The target is the S4 RNA-binding domain of tyrosine--tRNA ligase from Limosilactobacillus reuteri.

Target sequence: ENIIIWLTDNGIEPSRRQARQDVSSGAIRINGEKVDDVDAEIDPQAHFAGKFVIVRKGKKHYYLARVK

Starting nanobody, numbered sequentially along the chain: EVQLVESGGGVVQPGGSLRLSCAASGFTSSIGIMYWYRQAAGIERELIASIDYDGDAGYVDSVKGRFTISRDNSENTMYLQMNSLRAEDTGLYYCAKVDFSGRVYKLVEEVYQYWGQGTLVTVSS

Here is the predicted structure of the unmutated complex.
């Protein structure tokens, strides 16, 4: 799933516009890896056997997303 | 009081090995997710390995096959076995842990990530 849609649907970003801005500016890390390509796809299988995704938004905000 | 204390850093020659430890104390639960990060001079901290309570581990490509993360839940301690060390592995190695609410029905929650003070690894001939 596209990173912008994923961040917004999970409530980590308040809107697709804000999500796009935050990704393109380099403020988003997924499982510790910076993701700055707005066309990127989420790959939850890289860590934790696909059970969790950890998102850093900016320098201080962390989110735990459980994968169904 | 919540603490993460790293140990085991030192000076080693290329090709050598070190084992890092991170002792966690003061947490209300041992079920959190733990990480190793490293920071070379002039660079942001980078994630290198992760492990959850069940022992499921992940690695970045640059350490895969050389480093092994593990944890001892009874001692609330995480380890990083570093083999075949290279000069580019030199840096300050940080332990990190995510503390979360433990609410199993909540799919997304904001969490806090705790950091240790770091232990220095120098790979030099």
């Amino acid at each position: 799933e596209n990173i912008i849609i994923w961040l917004t649907d999970n409530g980590i970003e308040p809107s697709r516009r804000q999500a796009r801005q935050d990704v393109s500016s380099g403020a988003i890390r997924i499982n510790g890896e910076k993701v700055d390509d707005v066309d990127a796809e989420i790959d939850p299988q890289a860590h934790f056997a696909g059970k969790f995704v950890i998102v850093r938004k900016g320098k201080k905000h962390y989110y735990l997303a459980r994968v169904k | 009081e919540v603490q993460l204390v790293e140990s085991g850093g030192g000076v080693v020659q290329p090709g050598g090995s070190l084992r890092l430890s991170c002792a966690a104390s003061g947490f209300t639960s041992s079920i959190g997710i733990m990480y190793w990060y490293r920071q070379a001079a002039g660079i942001e901290r980078e994630l290198i390995a992760s492990i959850d309570y069940d022992g499921d581990a992940g690695y970045v490509d640059s350490v895969k096959g050389r480093f092994t993360i593990s944890r001892d839940n009874s001692e609330n301690t995480m380890y990083l076995q570093m083999n075949s060390l290279r000069a580019e592995d030199t840096g300050l190695y940080y332990c990190a842990k995510v503390d979360f609410s433990g609410r199993v029905y909540k799919l997304v929650e904001e969490v806090y990530q705790y950091w240790g003070q770091g232990t220095l690894v120098t790979v030099s001939s």

All structures and outcomes here are computed, so the verdicts reflect predictions and not measured affinities.

Trial 1 changes the binder's glutamate 109 to tyrosine in CDR3, and the design ranks slightly better. The backbone hydrogen bond to target Leu64 persists, and the ring adds contact with target Arg66, plausibly because aromatic faces suit arginine. The pose also shifts, so the gain may not be purely local. This design becomes the template, the base for further mutations.

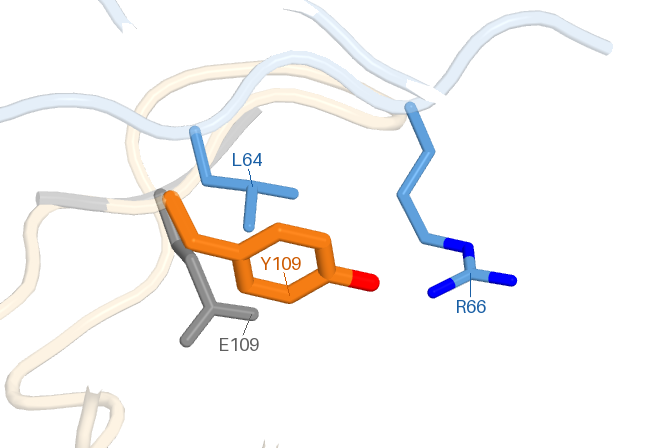
Glutamate 109 to tyrosine, with the old side chain gray, the new one orange, and target Leu64 and Arg66 blue. The close-ups each come from a single predicted structure, whose polar contacts are dashed; the text counts only contacts that most of the models share.

Trial 2 combines aspartate 52 to phenylalanine in CDR2 with leucine 107 to glycine and glutamate 110 to arginine in CDR3. It scores below the template and is dropped. Leu107 had lain against target Arg66 and Lys68, and Glu110 against target Tyr63. The variant cannot be placed reliably, leaving the cause unresolved.

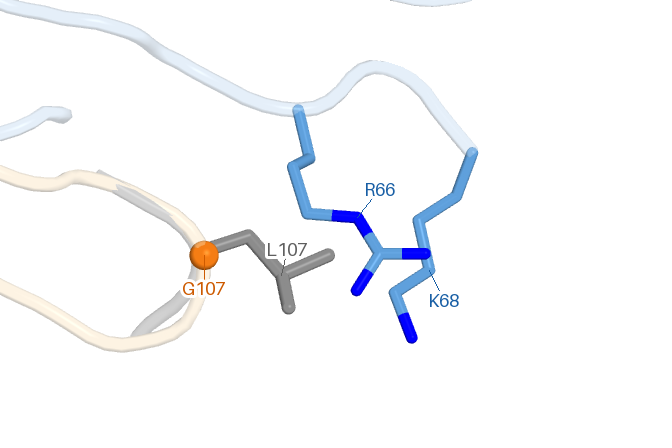
Leucine 107 to glycine, beside target Arg66 and Lys68.

In trial 3, aspartate 52 to tyrosine and, in CDR3, tyrosine 105 to arginine leave predicted binding essentially unchanged. Tyr52 reaches target Phe52, whereas the aspartate had no stable partner. Arg105 keeps the contact with target Asn10, adds Gly11, and hydrogen-bonds to the backbone of Thr8 and Asp9. The extra contacts bring no clear benefit, and the template stands.

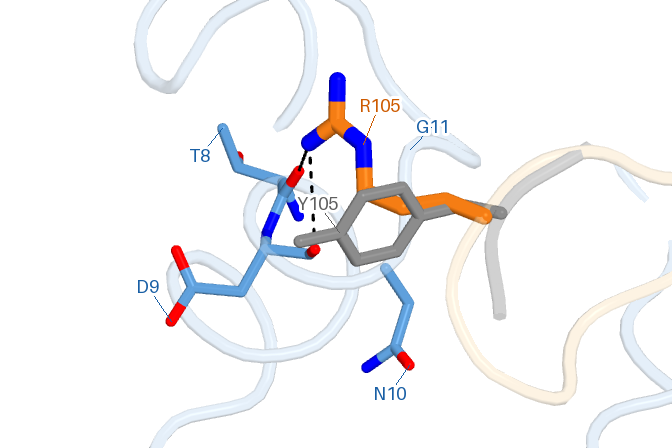
Tyrosine 105 to arginine, with target Thr8 through Gly11.

Trial 4, serine 50 to methionine in CDR2, ranks about level and is not kept. Either side chain rests against target Phe48, so the larger one finds no new partner. Elsewhere, some contacts form and others lapse.

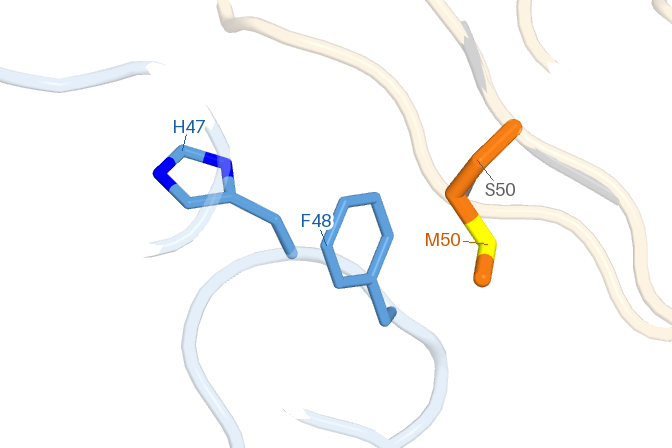
Serine 50 to methionine near target His47 and Phe48, with the old binder laid onto the new pose.

Trial 5 joins serine 29 to phenylalanine in CDR1 with tyrosine 105 to arginine and leucine 107 to glycine. It comes out ahead in the prediction and becomes the template. Position 29 has no lasting target contact in either form. Arg105 stays against target Asn10 and adds a hydrogen bond to the backbone of Asp9, a natural role for arginine's donor groups. Gly107 gives up leucine's packing against target Arg66 and Lys68 but retains the backbone bond to Arg66, which needs no side chain. No single mutation can be credited.

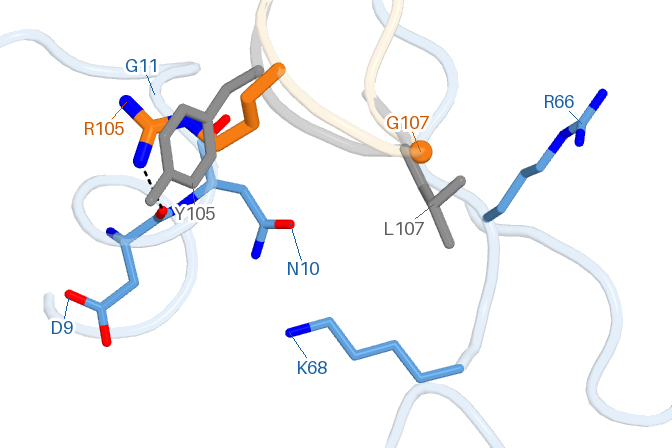
Leucine 107 to glycine and tyrosine 105 to arginine, with target Asp9, Asn10, Gly11, Arg66 and Lys68.

Trial 6 changes alanine 57 to arginine in CDR2, arginine 105 to isoleucine and tyrosine 109 to isoleucine. It ranks far worse and is discarded. Ala57 had only grazed target Lys51, while Arg105 and Tyr109 had bonded to the backbone of target Asp9 and Leu64, respectively. Isoleucine cannot replace arginine as a side-chain donor, but without a dependable pose the loss cannot be apportioned.

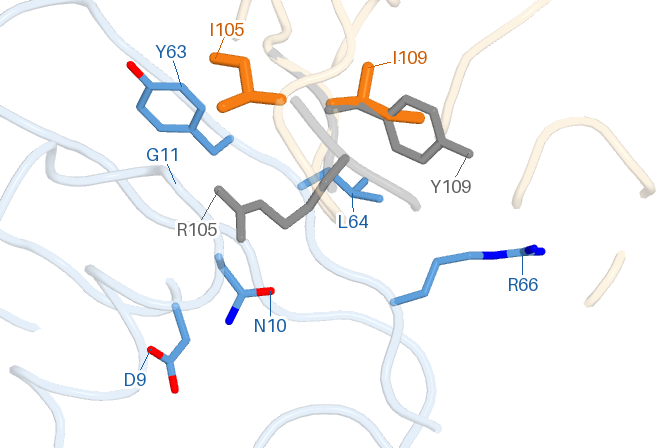
Arginine 105 to isoleucine and tyrosine 109 to isoleucine, with target residues including Asp9, Asn10 and Leu64.

With tyrosine 109 to leucine alone, in trial 7, predicted binding is greatly reduced, and tyrosine stays. No convincing binding mode emerges. In this template, Tyr109's only steady contact is its backbone bond to target Leu64, which leucine could also make, so the contacts do not explain the drop.

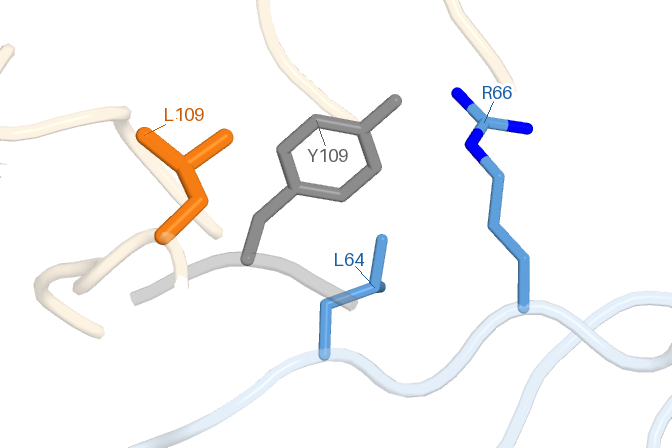
Tyrosine 109 to leucine, beside target Leu64 and Arg66.

Trial 8 pairs aspartate 52 to tyrosine with glutamate 110 to arginine, and probably ranks worse. The previously unengaged position 52 now meets target Phe52 and hydrogen-bonds to Arg66. Arg110 remains against target Tyr63 and adds hydrogen bonds to it and to His61. These gains do not account for a decline, and neither mutation is kept.

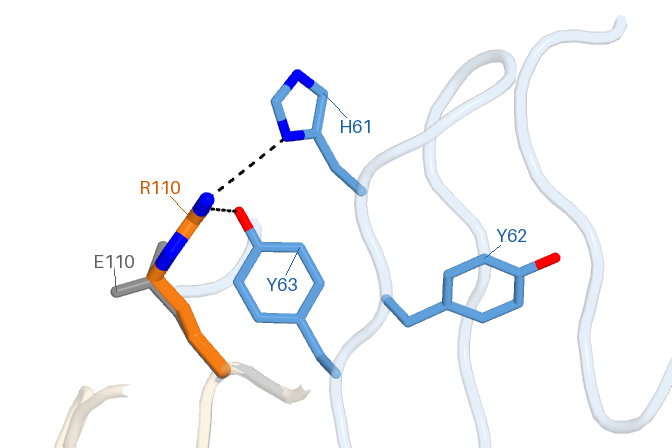
Glutamate 110 to arginine, with target His61, Tyr62 and Tyr63.

Trial 9 pairs aspartate 52 to tyrosine with glutamine 113 to methionine in CDR3, and scores far above the template. Where aspartate had no partner, Tyr52 lies along target Gly50, Lys51 and Phe52 and hydrogen-bonds to the Lys51 backbone. Met113 keeps glutamine's contact with target Tyr62 and extends to Ile54, a nonpolar surface that should suit a flexible, hydrophobic side chain.

The pose shifts too, adding salt bridges from binder Glu44 to target Arg56 and from binder Asp54 to target Lys51. Tyr52 brought no evident gain in its earlier combinations, so Met113 or the pairing may matter, but neither is tested alone. Both enter the template.

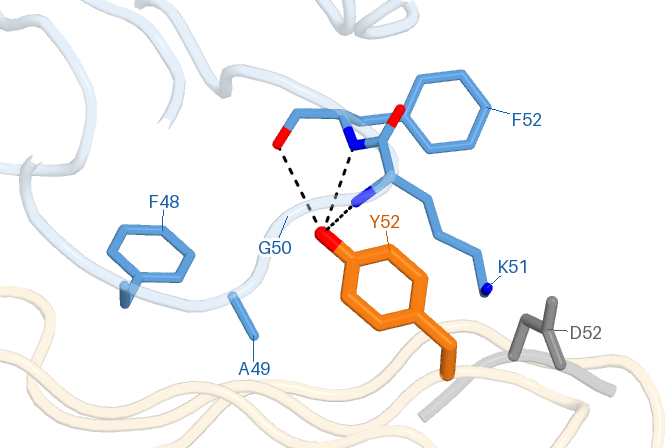
Aspartate 52 to tyrosine, with target Phe48 through Phe52.

Trial 10, tyrosine 109 to isoleucine, comes out far behind in the prediction and is set aside. In the template, Tyr109 now touches target Phe52 as well as bonding to Leu64. A short, branched side chain may be a poor substitute in that aromatic contact, though the variant's placement is too uncertain to show this.

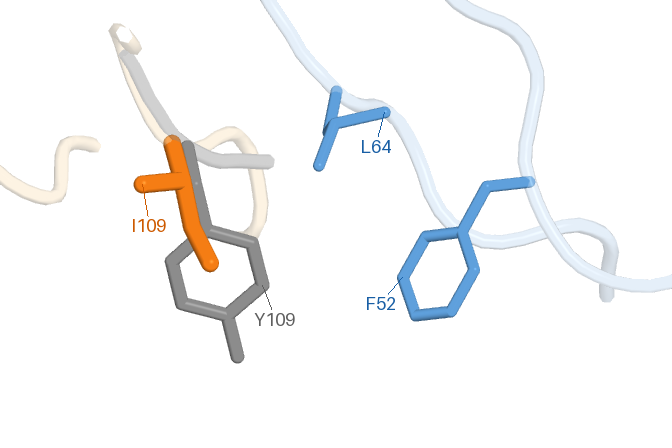
Tyrosine 109 to isoleucine, beside target Phe52 and Leu64.

Trial 11 returns tyrosine 109 to glutamate and ranks far worse, leaving the template intact. The backbone bond to target Leu64 survives, but the Phe52 contact disappears, as does the salt bridge from binder Glu44 to target Arg29. The penalty is much larger than the gain in trial 1, suggesting that the interface has come to depend on this tyrosine.

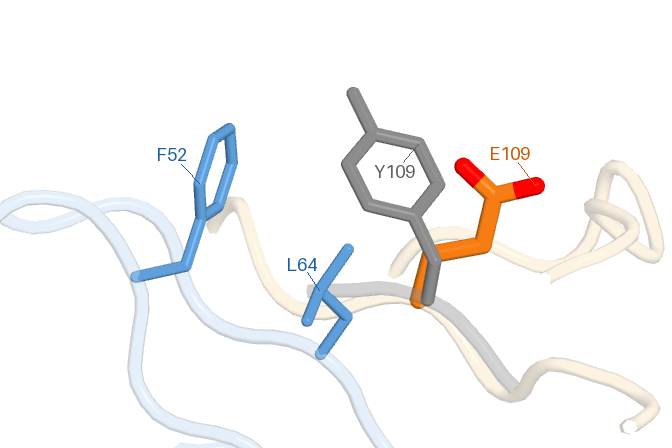
Tyrosine 109 to glutamate, beside target Phe52 and Leu64.

Trial 12 tries tyrosine 109 to leucine on the current template, scores far below it and is not retained. Again the bond to target Leu64 holds while the Phe52 contact and the salt bridge to target Arg29 are lost. Hydrophobicity alone therefore seems insufficient here.

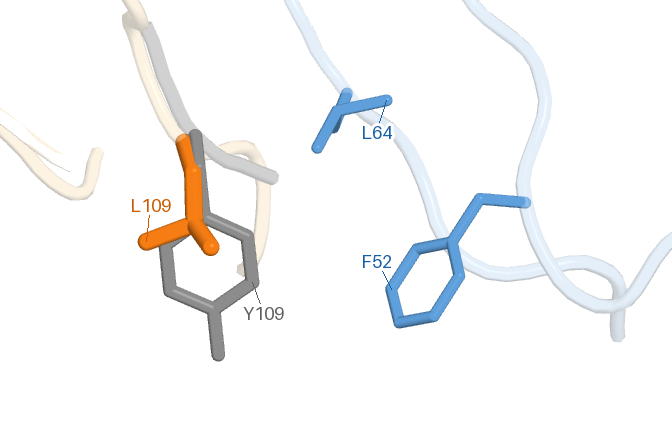
Tyrosine 109 to leucine, beside target Phe52 and Leu64.

Trial 13 changes tyrosine 52 to aspartate, tyrosine 109 to glutamate and methionine 113 to glutamine. Predicted binding is sharply reduced, so the template stands. In a shifted pose, position 52 disengages, 109 loses target Phe52, and 113 loses target Ile54. This fits a preference for aromatic and nonpolar groups over the original polar ones, although the mutation at 109 is very costly even alone.

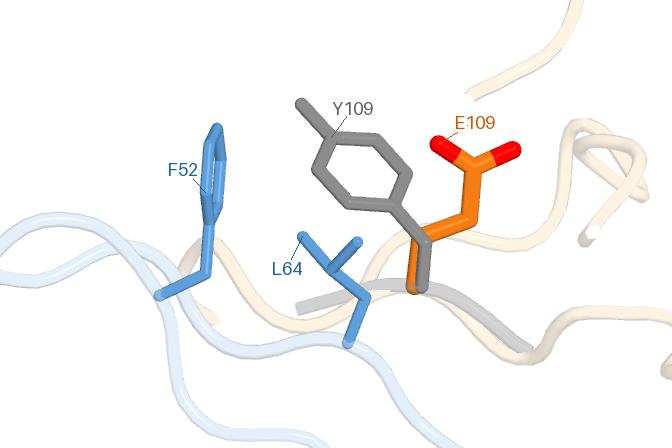
Tyrosine 109 to glutamate, with target Phe52 and Leu64.

In trial 14, tyrosine 53 to serine in CDR2 and glutamate 110 to arginine score about the same as the template and are not adopted. Tyr53 had only brushed target Lys51 and Arg66, so serine has little contact to lose. Arg110 lies against target Tyr63 as glutamate did, suggesting that this contact accepts either charge.

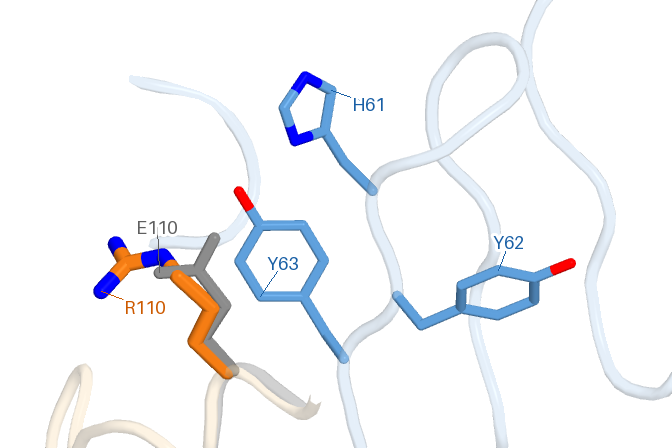
Glutamate 110 to arginine, near target His61, Tyr62 and Tyr63.

Trial 15 combines tyrosine 59 to valine in CDR2, tyrosine 109 to phenylalanine and glutamate 110 to serine. The design ranks far worse and is dropped. Tyr59 had skimmed target His47 and Phe48, Tyr109 had met Phe52 and Leu64, and Glu110 had leaned on Tyr63. With simultaneous mutations and no trustworthy pose, the loss cannot be pinned on the missing hydroxyl at 109.

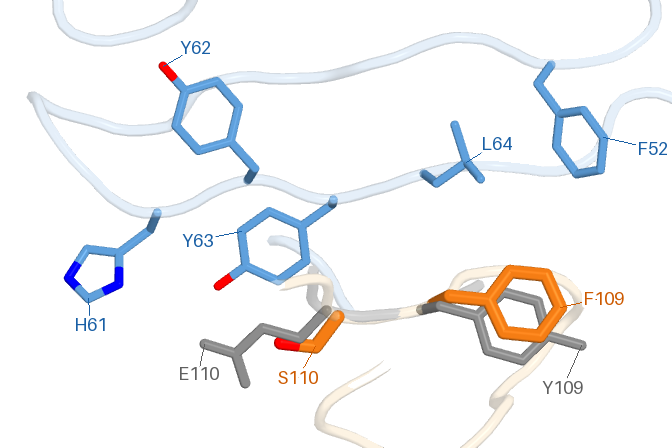
Tyrosine 109 to phenylalanine and glutamate 110 to serine, with target Phe52 and His61 through Leu64.

Trial 16, glycine 32 to serine in CDR1 with glutamate 110 to arginine, comes out slightly behind in the prediction and is not kept. Neither residue at 32 engages the target steadily, while Arg110 adds a hydrogen bond to its contact with target Tyr63. Binder Tyr35 and Leu47 lose target Ile54 and Phe48, respectively, which may outweigh the contacts gained.

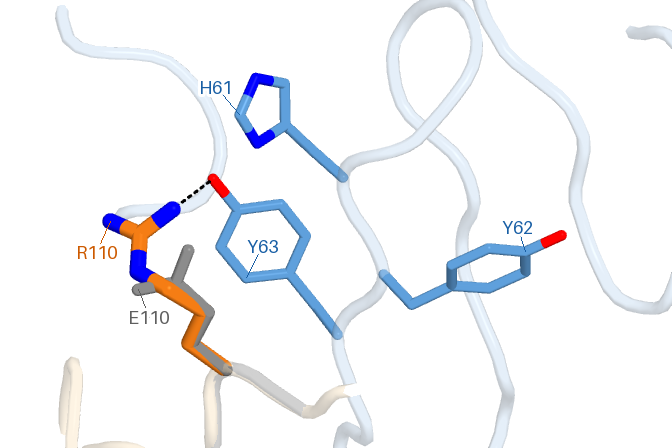
Glutamate 110 to arginine, beside target His61, Tyr62 and Tyr63.

Trial 17 changes serine 50 to isoleucine, and predicted binding is about unchanged. Isoleucine sits against target Phe48, which serine hardly reached, but binder Phe100 loses target Leu64 and binder Tyr109 loses target Phe52. As with methionine, added bulk seems only to redistribute contacts, and serine stays.

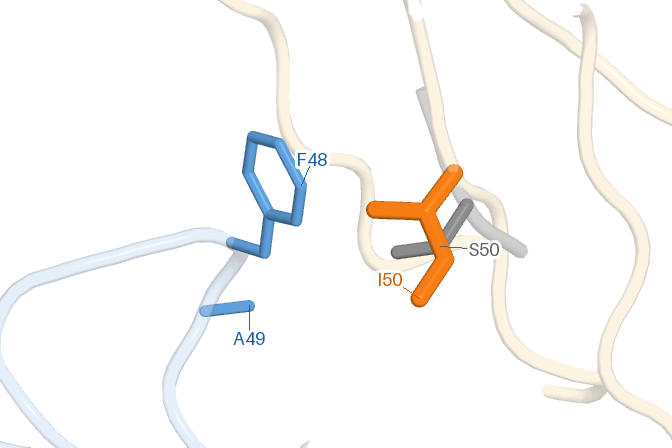
Serine 50 to isoleucine, near target Phe48 and Ala49.

The best design overall is that of trial 9, carrying Phe29, Tyr52, Arg105, Gly107, Tyr109 and Met113. It ranks far better than the start, and its interface is predicted with confidence.

Final sequence: EVQLVESGGGVVQPGGSLRLSCAASGFTFSIGIMYWYRQAAGIERELIASIYYDGDAGYVDSVKGRFTISRDNSENTMYLQMNSLRAEDTGLYYCAKVDFSGRVRKGVYEVYMYWGQGTLVTVSS

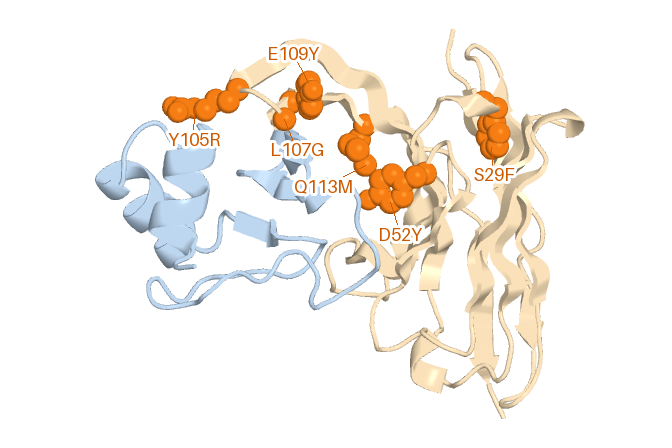
The final complex, with the target pale blue, the binder pale orange, and side chains that differ from the start as orange spheres.

The predictions favor a binder whose CDR3 pairs with a target strand, through backbone bonds from positions 107, 109 and 111 to target Arg66, Leu64 and Tyr62. The clearest side-chain preference is tyrosine at 109, against target Phe52. Tyrosine at 52 and methionine at 113 are favored as a pair, meeting the hydrophobic surface of target Phe52, Ile54 and Tyr62. Arginine at 105, beside target Asn10, and glycine at 107 are supported only as a group with Phe29. Acidic binder residues complement the target's positive charges, with Glu44 facing Arg29 and Arg56, and Asp54 and Asp56 facing Lys51.

The predictions argue against glutamate, leucine or isoleucine at 109, and leave phenylalanine there unproven. They show no advantage for extra bulk at 50 or for any combination containing arginine at 110, even where new contacts appear.